Engineer: The binder covers a mostly helical surface where aromatic and aliphatic side chains lie among charged ones. It belongs to a four helix bundle protein from Rhodospirillales.

The target sequence: MPRERINPKPLYETPTLQFADAEEAWFWFCRCQQLRDAGARLDNGPGDTARPCEPDDIYRTVKGLAKMRRIGGEHLRVLSRFGLRDAPPDRRCREESRAARLWDESIDRLTTALRRKAIVA

The starting minibinder, 75 residues long: MSEEEVKELRKEKRRDMDAYLWKHMKEDKENPIDLGEGDEILDTVEEAIDRNPQLSIEELKEIFFEAKKKVIARR

Modelled complex:
């Protein structure tokens, strides 16, 4: 006698992995923006890992920090310069020493904000 | 248009203008801007979207460039 299958509606969600810190999240956002410029879809960004947010959620958090004056124009400048370079400022390079401090401040404040949103572990 | 459709239209236009800023920062050679300046420009653009989400992308780009002029003038 064949057994009838009961197939409940699948409620599968792809498991997501939080970013380790805001630095990883910010580089991911910057890569997603570059792919958007090339006409790529931005629903999940580059890479194999499903993330617990859209790229816009990361940028919106940065905008919120700027609106609340938790980061300033110099922080934003450093975030874009080195985010688009896909590498942080080099602390050992004299010409990048100030940028490295601004980067670290930005990443620290963004990590705190993204952790509250469960985007960062 | 429903309130939900207006919210989605605003979100779409904001995403489009965010992407435009990032492309402009990368490609513009005449008067390059950084994200600090870009954030200020986008505040103006977003206010315009909020007031009239029916503005075309071309109209929003015009608002972008007028805001950029003011930012450059303040350097």
């Amino acid at each position: 006698m064949p057994r009838e299958r009961i197939n409940p509606k699948p409620l599968y969600e792809t498991p997501t992995l939080q970013f380790a810190d805001a630095e990883e999240a910010w580089f991911w956002f910057c890569r997603c923006q570059q792919l958007r410029d090339a006409g790529a879809r931005l629903d999940n960004g580059p890479g194999d890992t499903a993330r617990p947010c859209e790229p816009d959620d990361i940028y919106r958090t940065v905008k919120g920090l700027a609106k609340m004056r938790r980061i300033g124009g110099e922080h934003l400048r450093v975030l874009s310069r080195f985010g688009l370079r896909d590498a942080p400022p080099d602390r050992r390079c004299r010409e990048e020493s100030r940028a490295a401090r601004l980067w670290d401040e930005s990443i620290d404040r963004l990590t705190t904000a993204l952790r509250r949103k469960a985007i960062v572990a | 248009m429903s309130e939900e459709e207006v919210k989605e239209l605003r979100k779409e236009k904001r995403r489009d203008m965010d992407a435009y800023l990032w492309k402009h920062m990368k490609e513009d050679k005449e008067n390059p801007i950084d994200l600090g300046e870009g954030d200020e420009i986008l505040d103006t653009v977003e206010e315009a979207i909020d007031r009239n989400p029916q503005l075309s992308i071309e109209e929003l780009k015009e608002i972008f460039f007028e805001a950029k002029k003011k930012v450059i003038a303040r350097r």

Analyst: Every structure and outcome here is a computed prediction, with no binding measurements behind it.

Engineer: How does the binder fare with His24→Val in helix 1, plus Asp39→Ile and Glu46→Phe in helix 2?

Analyst: Predicted binding is greatly improved, and this mutant becomes the running best. Ile39 lies against target Leu76 as the aspartate did, plausibly a better match for that nonpolar neighbour. Position 24 has no steady contact either way, and Phe46 gives up a salt bridge to target Lys63. Binder Asp18 and Trp22 gain hydrogen bonds to target Tyr59. No single replacement can take the credit.

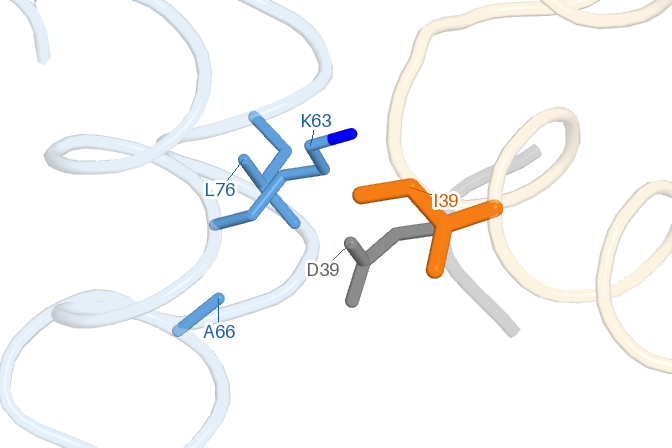
Asp39→Ile, with the old side chain gray, the new one orange, and target Lys63, Ala66 and Leu76 blue. Here and below, any dashes link polar atoms that lie close in one sampled model; the discussion ignores those that don't recur across predictions.

Engineer: On that background, what about Asp18→Asn, Asp34→Thr and Leu35→Ala?

Analyst: Predicted binding is sharply reduced, with no reliable placement of the binder. Asp18 had engaged target Tyr59 and Lys63, loop residue Asp34 met target Arg77, and Leu35 nestled against target Trp26, Tyr59 and Leu76. Losing charge or nonpolar bulk could each contribute.

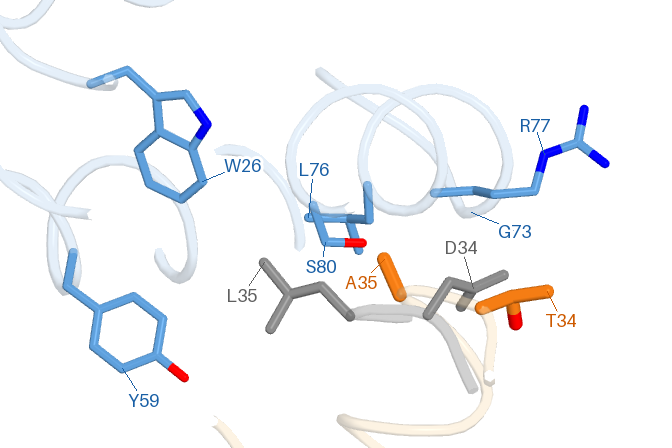
Leu35→Ala and Asp34→Thr on the earlier pose, near target Trp26, Leu76 and Arg77.

Engineer: What does Arg15→Pro do in helix 1?

Analyst: It greatly reduces predicted binding and leaves the complex uncertain. Arg15 formed a salt bridge with target Asp56, despite sitting near target Arg36. Proline removes that charge and lacks a backbone amide hydrogen, so it may also distort the helix.

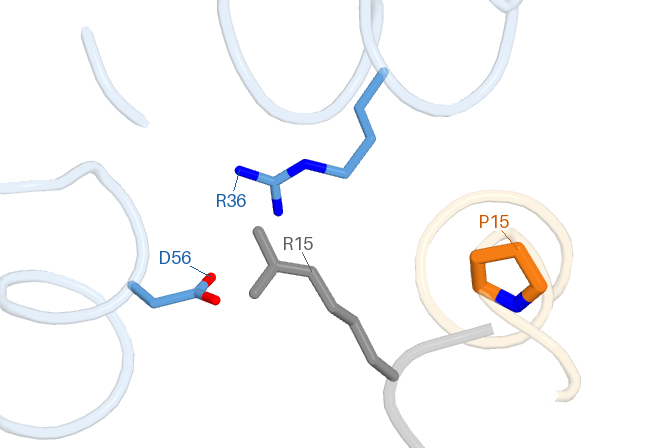
Arg15→Pro on the earlier pose, near target Arg36 and Asp56.

Engineer: And Leu21→Arg, Lys23→Ala and Met25→Phe together?

Analyst: Predicted binding is much reduced, and no clear arrangement emerges. The original residues respectively grazed target Tyr59, leaned on target Asp37 and met target Ser80. A new charge at 21 or a rigid ring at 25 might fit poorly, but the effects cannot be separated.

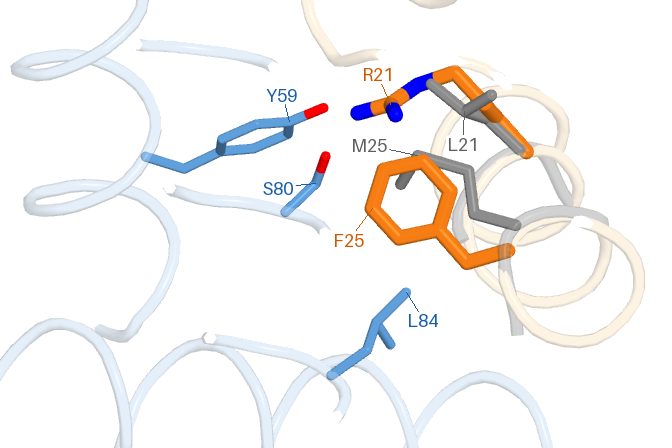
Leu21→Arg and Met25→Phe on the earlier pose, near target Tyr59, Ser80 and Leu84.

Engineer: How about Leu35→Gly alone, in helix 2?

Analyst: There is a large reduction in predicted binding, with no dependable docking. Glycine removes the side chain that covered target Trp26, Tyr59 and Leu76, and may loosen the backbone that hydrogen-bonded to target Ser80. A need for bulk here would also fit the alanine-containing mutant.

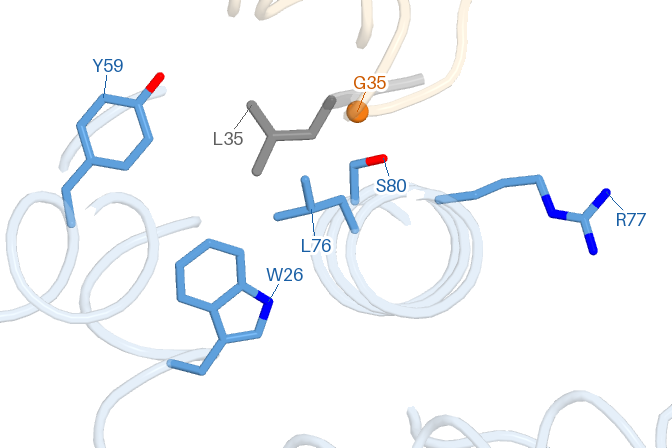
Leu35→Gly on the earlier pose, near target Trp26, Tyr59 and Leu76.

Engineer: What happens with Trp22→Asn, in helix 1?

Analyst: Predicted binding is severely reduced, and the binder's position becomes unclear. Trp22 spanned target Trp26, Phe29, Cys30, Gln33, Tyr59 and Leu84. A small polar amide probably cannot cover that broad, largely nonpolar patch.

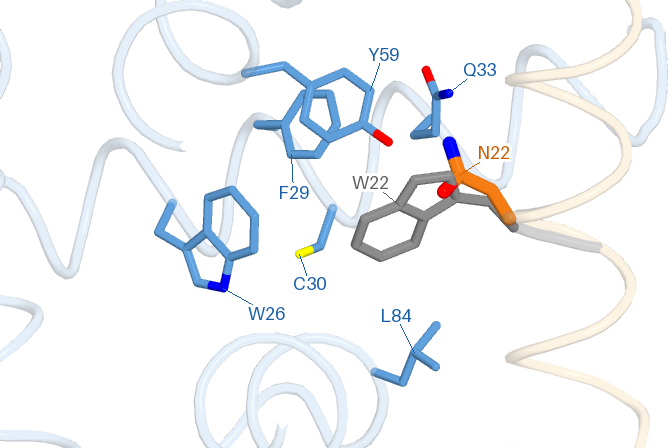
Trp22→Asn on the earlier pose, near target Trp26, Phe29 and Tyr59.

Engineer: And Trp22→Phe with Lys23→Arg and Lys26→Ala?

Analyst: This mutant has reduced predicted binding. Phe22 keeps target Phe29, Gln33 and Tyr59 but loses the tryptophan's other contacts. Arg23 only brushes target Asp37, and Ala26 loses the lysine's hydrogen bond to target Gln34. The cost may be shared among them.

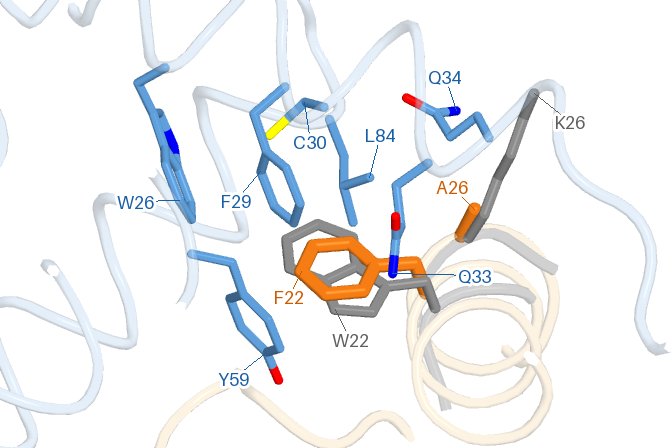
Trp22→Phe and Lys26→Ala, with target Phe29, Gln33, Gln34 and Tyr59.

Engineer: What comes of Asp18→Leu, Trp22→Ser and Asp34→Tyr?

Analyst: Predicted binding is greatly reduced, and the binder sits differently. Leu18 and Ser22 merely skim target Gln34, while Tyr34 hydrogen-bonds to target Arg41 and lies along target residues 43 to 46. Losing the ring at 22 may release the original arrangement, though this mutant does not isolate it.

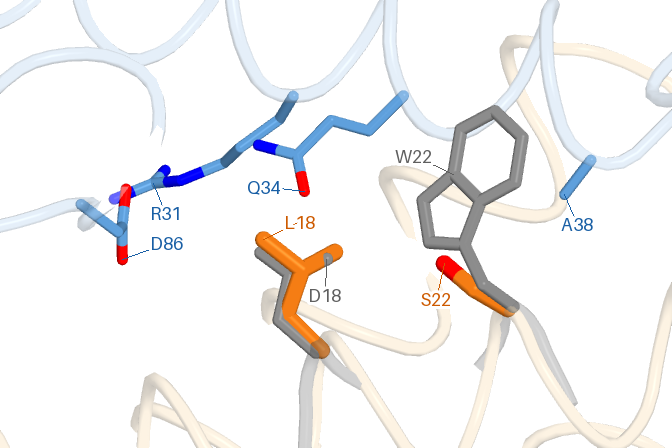
Trp22→Ser and Asp18→Leu, with the old binder overlaid on the new pose, near target Gln34 and Ala38.

Engineer: How does Trp22→Tyr compare?

Analyst: Predicted binding is essentially unchanged, so the running best keeps tryptophan. Tyr22 retains only target Phe29 and Gln33, and binder Asp18 loses its polar bonds. However, binder Lys11 and Arg15 gain salt bridges to target Glu54, as does binder Glu12 to target Arg36. These may offset the smaller ring.

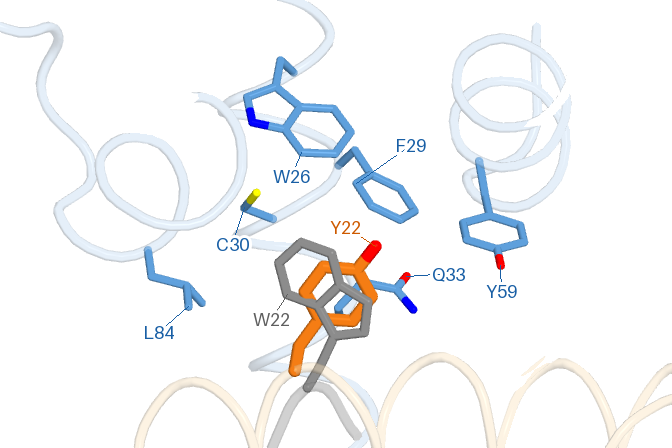
Trp22→Tyr, with target Trp26, Phe29 and Gln33.

Engineer: What about Met25→Gly?

Analyst: It strongly reduces predicted binding, leaving no trustworthy complex. Met25 rested against just target Ser80, which hardly explains so large an effect. Glycine may destabilize helix 1.

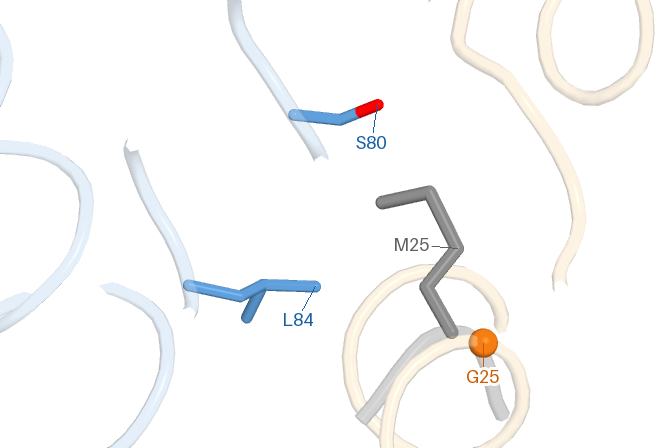
Met25→Gly on the earlier pose, near target Ser80 and Leu84.

Engineer: And Trp22→Val?

Analyst: Predicted binding is heavily reduced, with no settled placement. Valine is nonpolar but short and branched, and probably cannot reach across target Trp26, Phe29 and Cys30 as tryptophan did. Hydrophobicity alone seems insufficient.

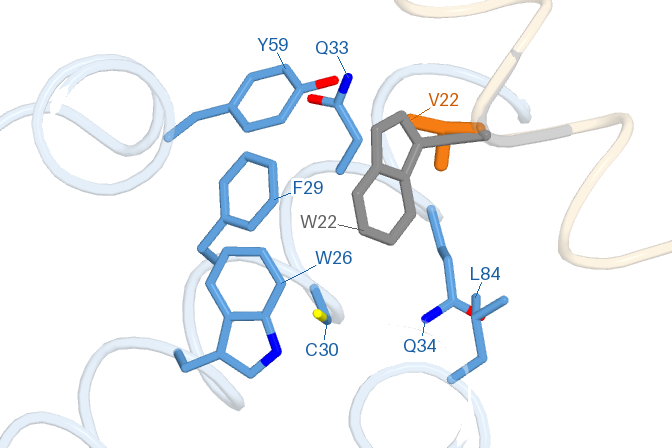
Trp22→Val on the earlier pose, near target Trp26, Phe29 and Cys30.

Engineer: What does Asp18→Ile do in helix 1?

Analyst: It improves predicted binding and joins the running best. Aspartate's hydrogen bond to target Tyr59 and salt bridge to target Lys63 give way to packing against target Phe29, Gln33, Asp56 and Tyr59. Nonpolar bulk probably suits those rings better, and a negative charge near target Asp56 is gone. Elsewhere, binder Lys11 and Asp34 gain salt bridges to target Glu54 and Arg77 respectively, while binder Arg15 loses its bridge and binder Trp22 leaves target Tyr59.

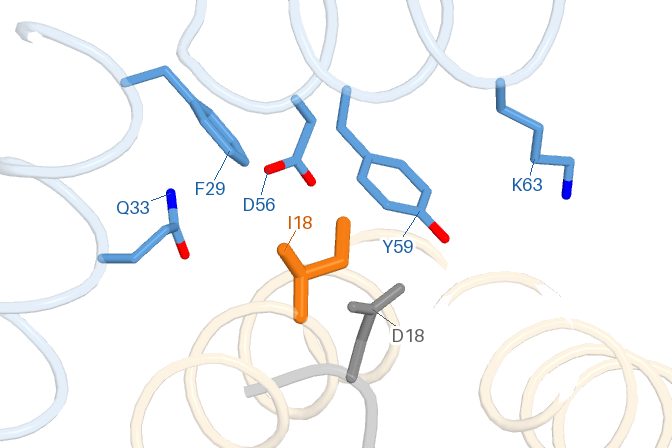
Asp18→Ile, with target Phe29, Gln33, Asp56, Tyr59 and Lys63.

Engineer: With Ile18 in place, how do Lys11→Glu, Lys23→Arg and Leu35→Phe fare?

Analyst: Predicted binding is about the same, and none is carried forward. Glu11 loses the salt bridge to target Glu54, while Arg23 preserves the one to target Asp37. Phe35 keeps target Trp26 and Leu76 and also reaches target Tyr59 and Val62. Wider packing might balance the lost charge pair.

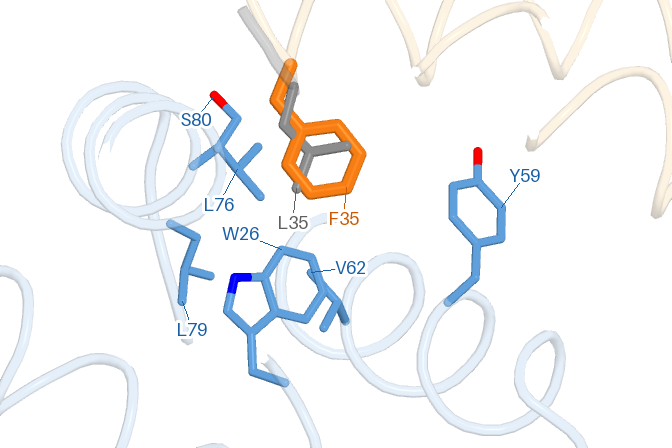
Leu35→Phe, with target Trp26, Tyr59, Val62 and Leu76.

Engineer: And Phe46→Leu, in helix 2?

Analyst: That leaves predicted binding effectively unchanged, and Phe46 stays. In the running best its ring meets target Tyr59, whereas leucine only grazes target Lys63. The ring contact appears dispensable.

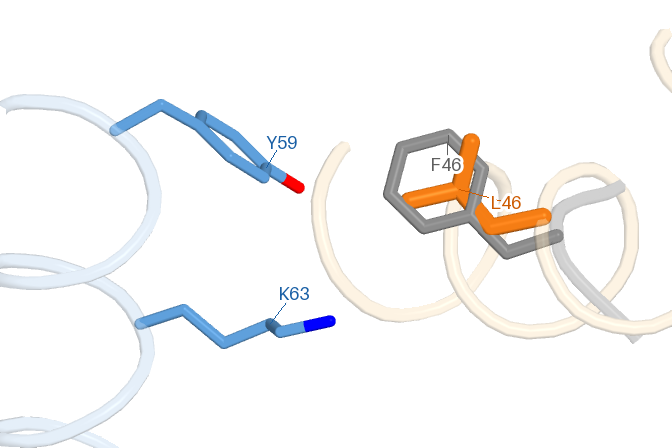
Phe46→Leu, with target Tyr59 and Lys63.

Engineer: What about Lys11→Arg, Ala19→Glu and Trp22→Glu?

Analyst: Predicted binding is drastically reduced, without a credible docked structure. Arg11 conserves the charge that paired with target Glu54. Glutamate adds bulk and charge at 19, whose backbone bonded to target Gln33, and replaces the ring beside target Trp26 and Phe29. Burying a carboxylate there is probably costly, though the replacements are not separated.

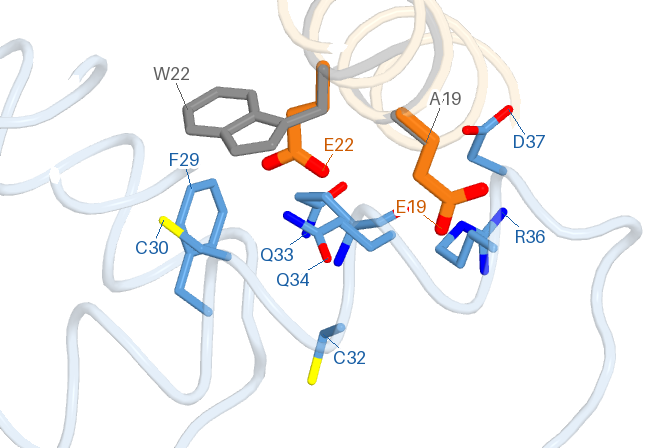
Trp22→Glu and Ala19→Glu on the earlier pose, near target Phe29, Gln33 and Asp37.

Engineer: How do Asp16→Gln, Trp22→Ile and Met25→Tyr turn out?

Analyst: Together they greatly reduce predicted binding, and the binder cannot be placed with confidence. Gln16 removes the charge that paired with target Arg36, and Tyr25 puts a ring where methionine met target Ser80. Ile22 may share valine's limited reach, but any of them could contribute.

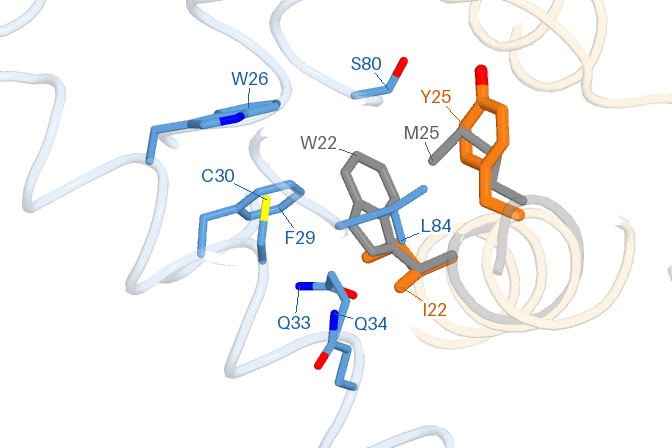
Trp22→Ile and Met25→Tyr on the earlier pose, near target Trp26, Phe29 and Ser80.

Engineer: What does Lys23→Thr do?

Analyst: Predicted binding holds steady, and the running best keeps lysine. Threonine still touches target Asp37, with a hydrogen bond replacing the salt bridge, so positive charge seems optional here.

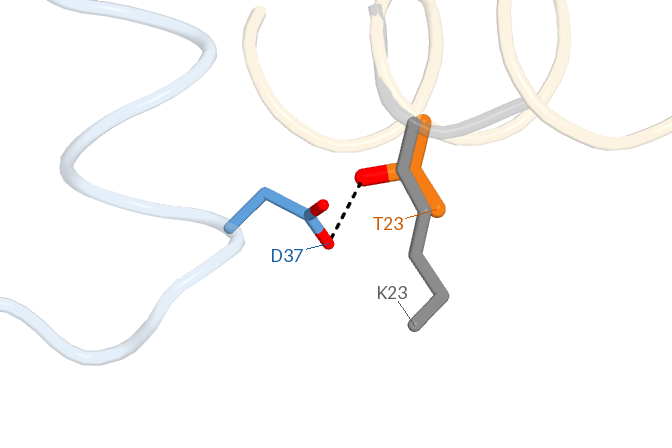
Lys23→Thr, with target Asp37.

Engineer: And Arg15→Leu, Ile18→Thr and Met25→Gln?

Analyst: Predicted binding is reduced. Leu15 still lies against target Arg36 and Asp56. Thr18 keeps target Phe29, Gln33 and Tyr59 but loses Asp56, and Gln25 only brushes target Ser80 and Leu84. Binder Leu35 also loses its backbone hydrogen bond to target Ser80. Greater polarity at 18 and 25 is a possible cause.

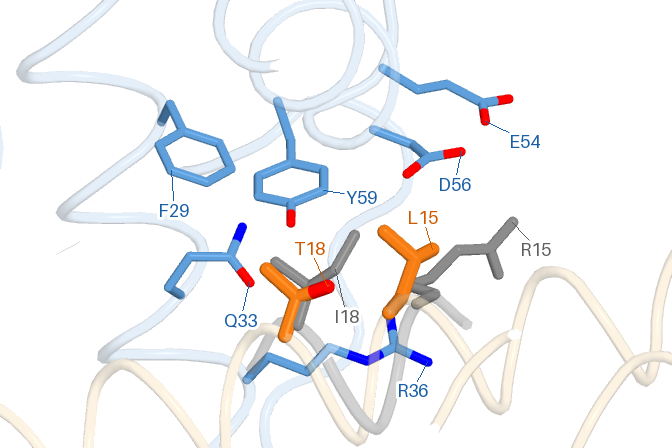
Arg15→Leu and Ile18→Thr, with target Phe29, Arg36, Asp56 and Tyr59.

Engineer: Which design ranks best overall?

Analyst: The one carrying Asp18→Ile, His24→Val, Asp39→Ile and Glu46→Phe. Its predicted binding is greatly improved over the start, and its interface is modelled with confidence.

Its sequence: MSEEEVKELRKEKRRDMIAYLWKVMKEDKENPIDLGEGIEILDTVFEAIDRNPQLSIEELKEIFFEAKKKVIARR

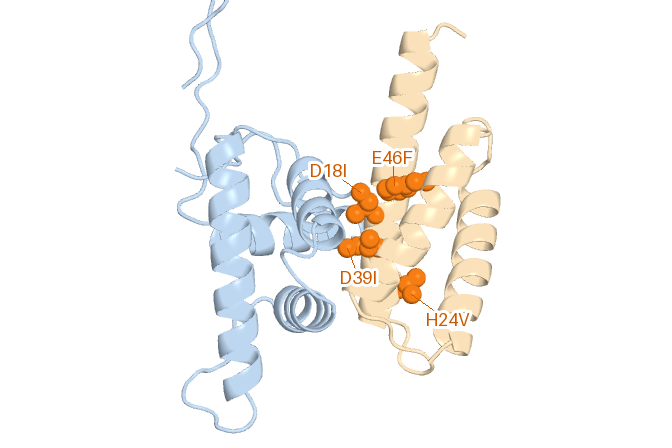
The final complex, with the target pale blue, the binder pale orange and side chains that differ from the start as orange spheres.

Engineer: So what does this target want from a binder?

Analyst: The predictions favor a nonpolar centre. Binder position 22 wants a large aromatic, tryptophan or tyrosine, against target Phe29 and Gln33. Beside it, position 18 does better with isoleucine than aspartate. Position 35 wants leucine or perhaps phenylalanine against target Trp26 and Leu76. Nonpolar residues at 24, 39 and 46 are favored as a group.

Around that centre, binder Lys11, Asp16, Lys23, Asp34 and Asp43 pair with opposite charges on the target, though threonine also serves at 23. The predictions argue against small, branched or charged side chains at 22, proline at 15, and glycine at 25 or 35.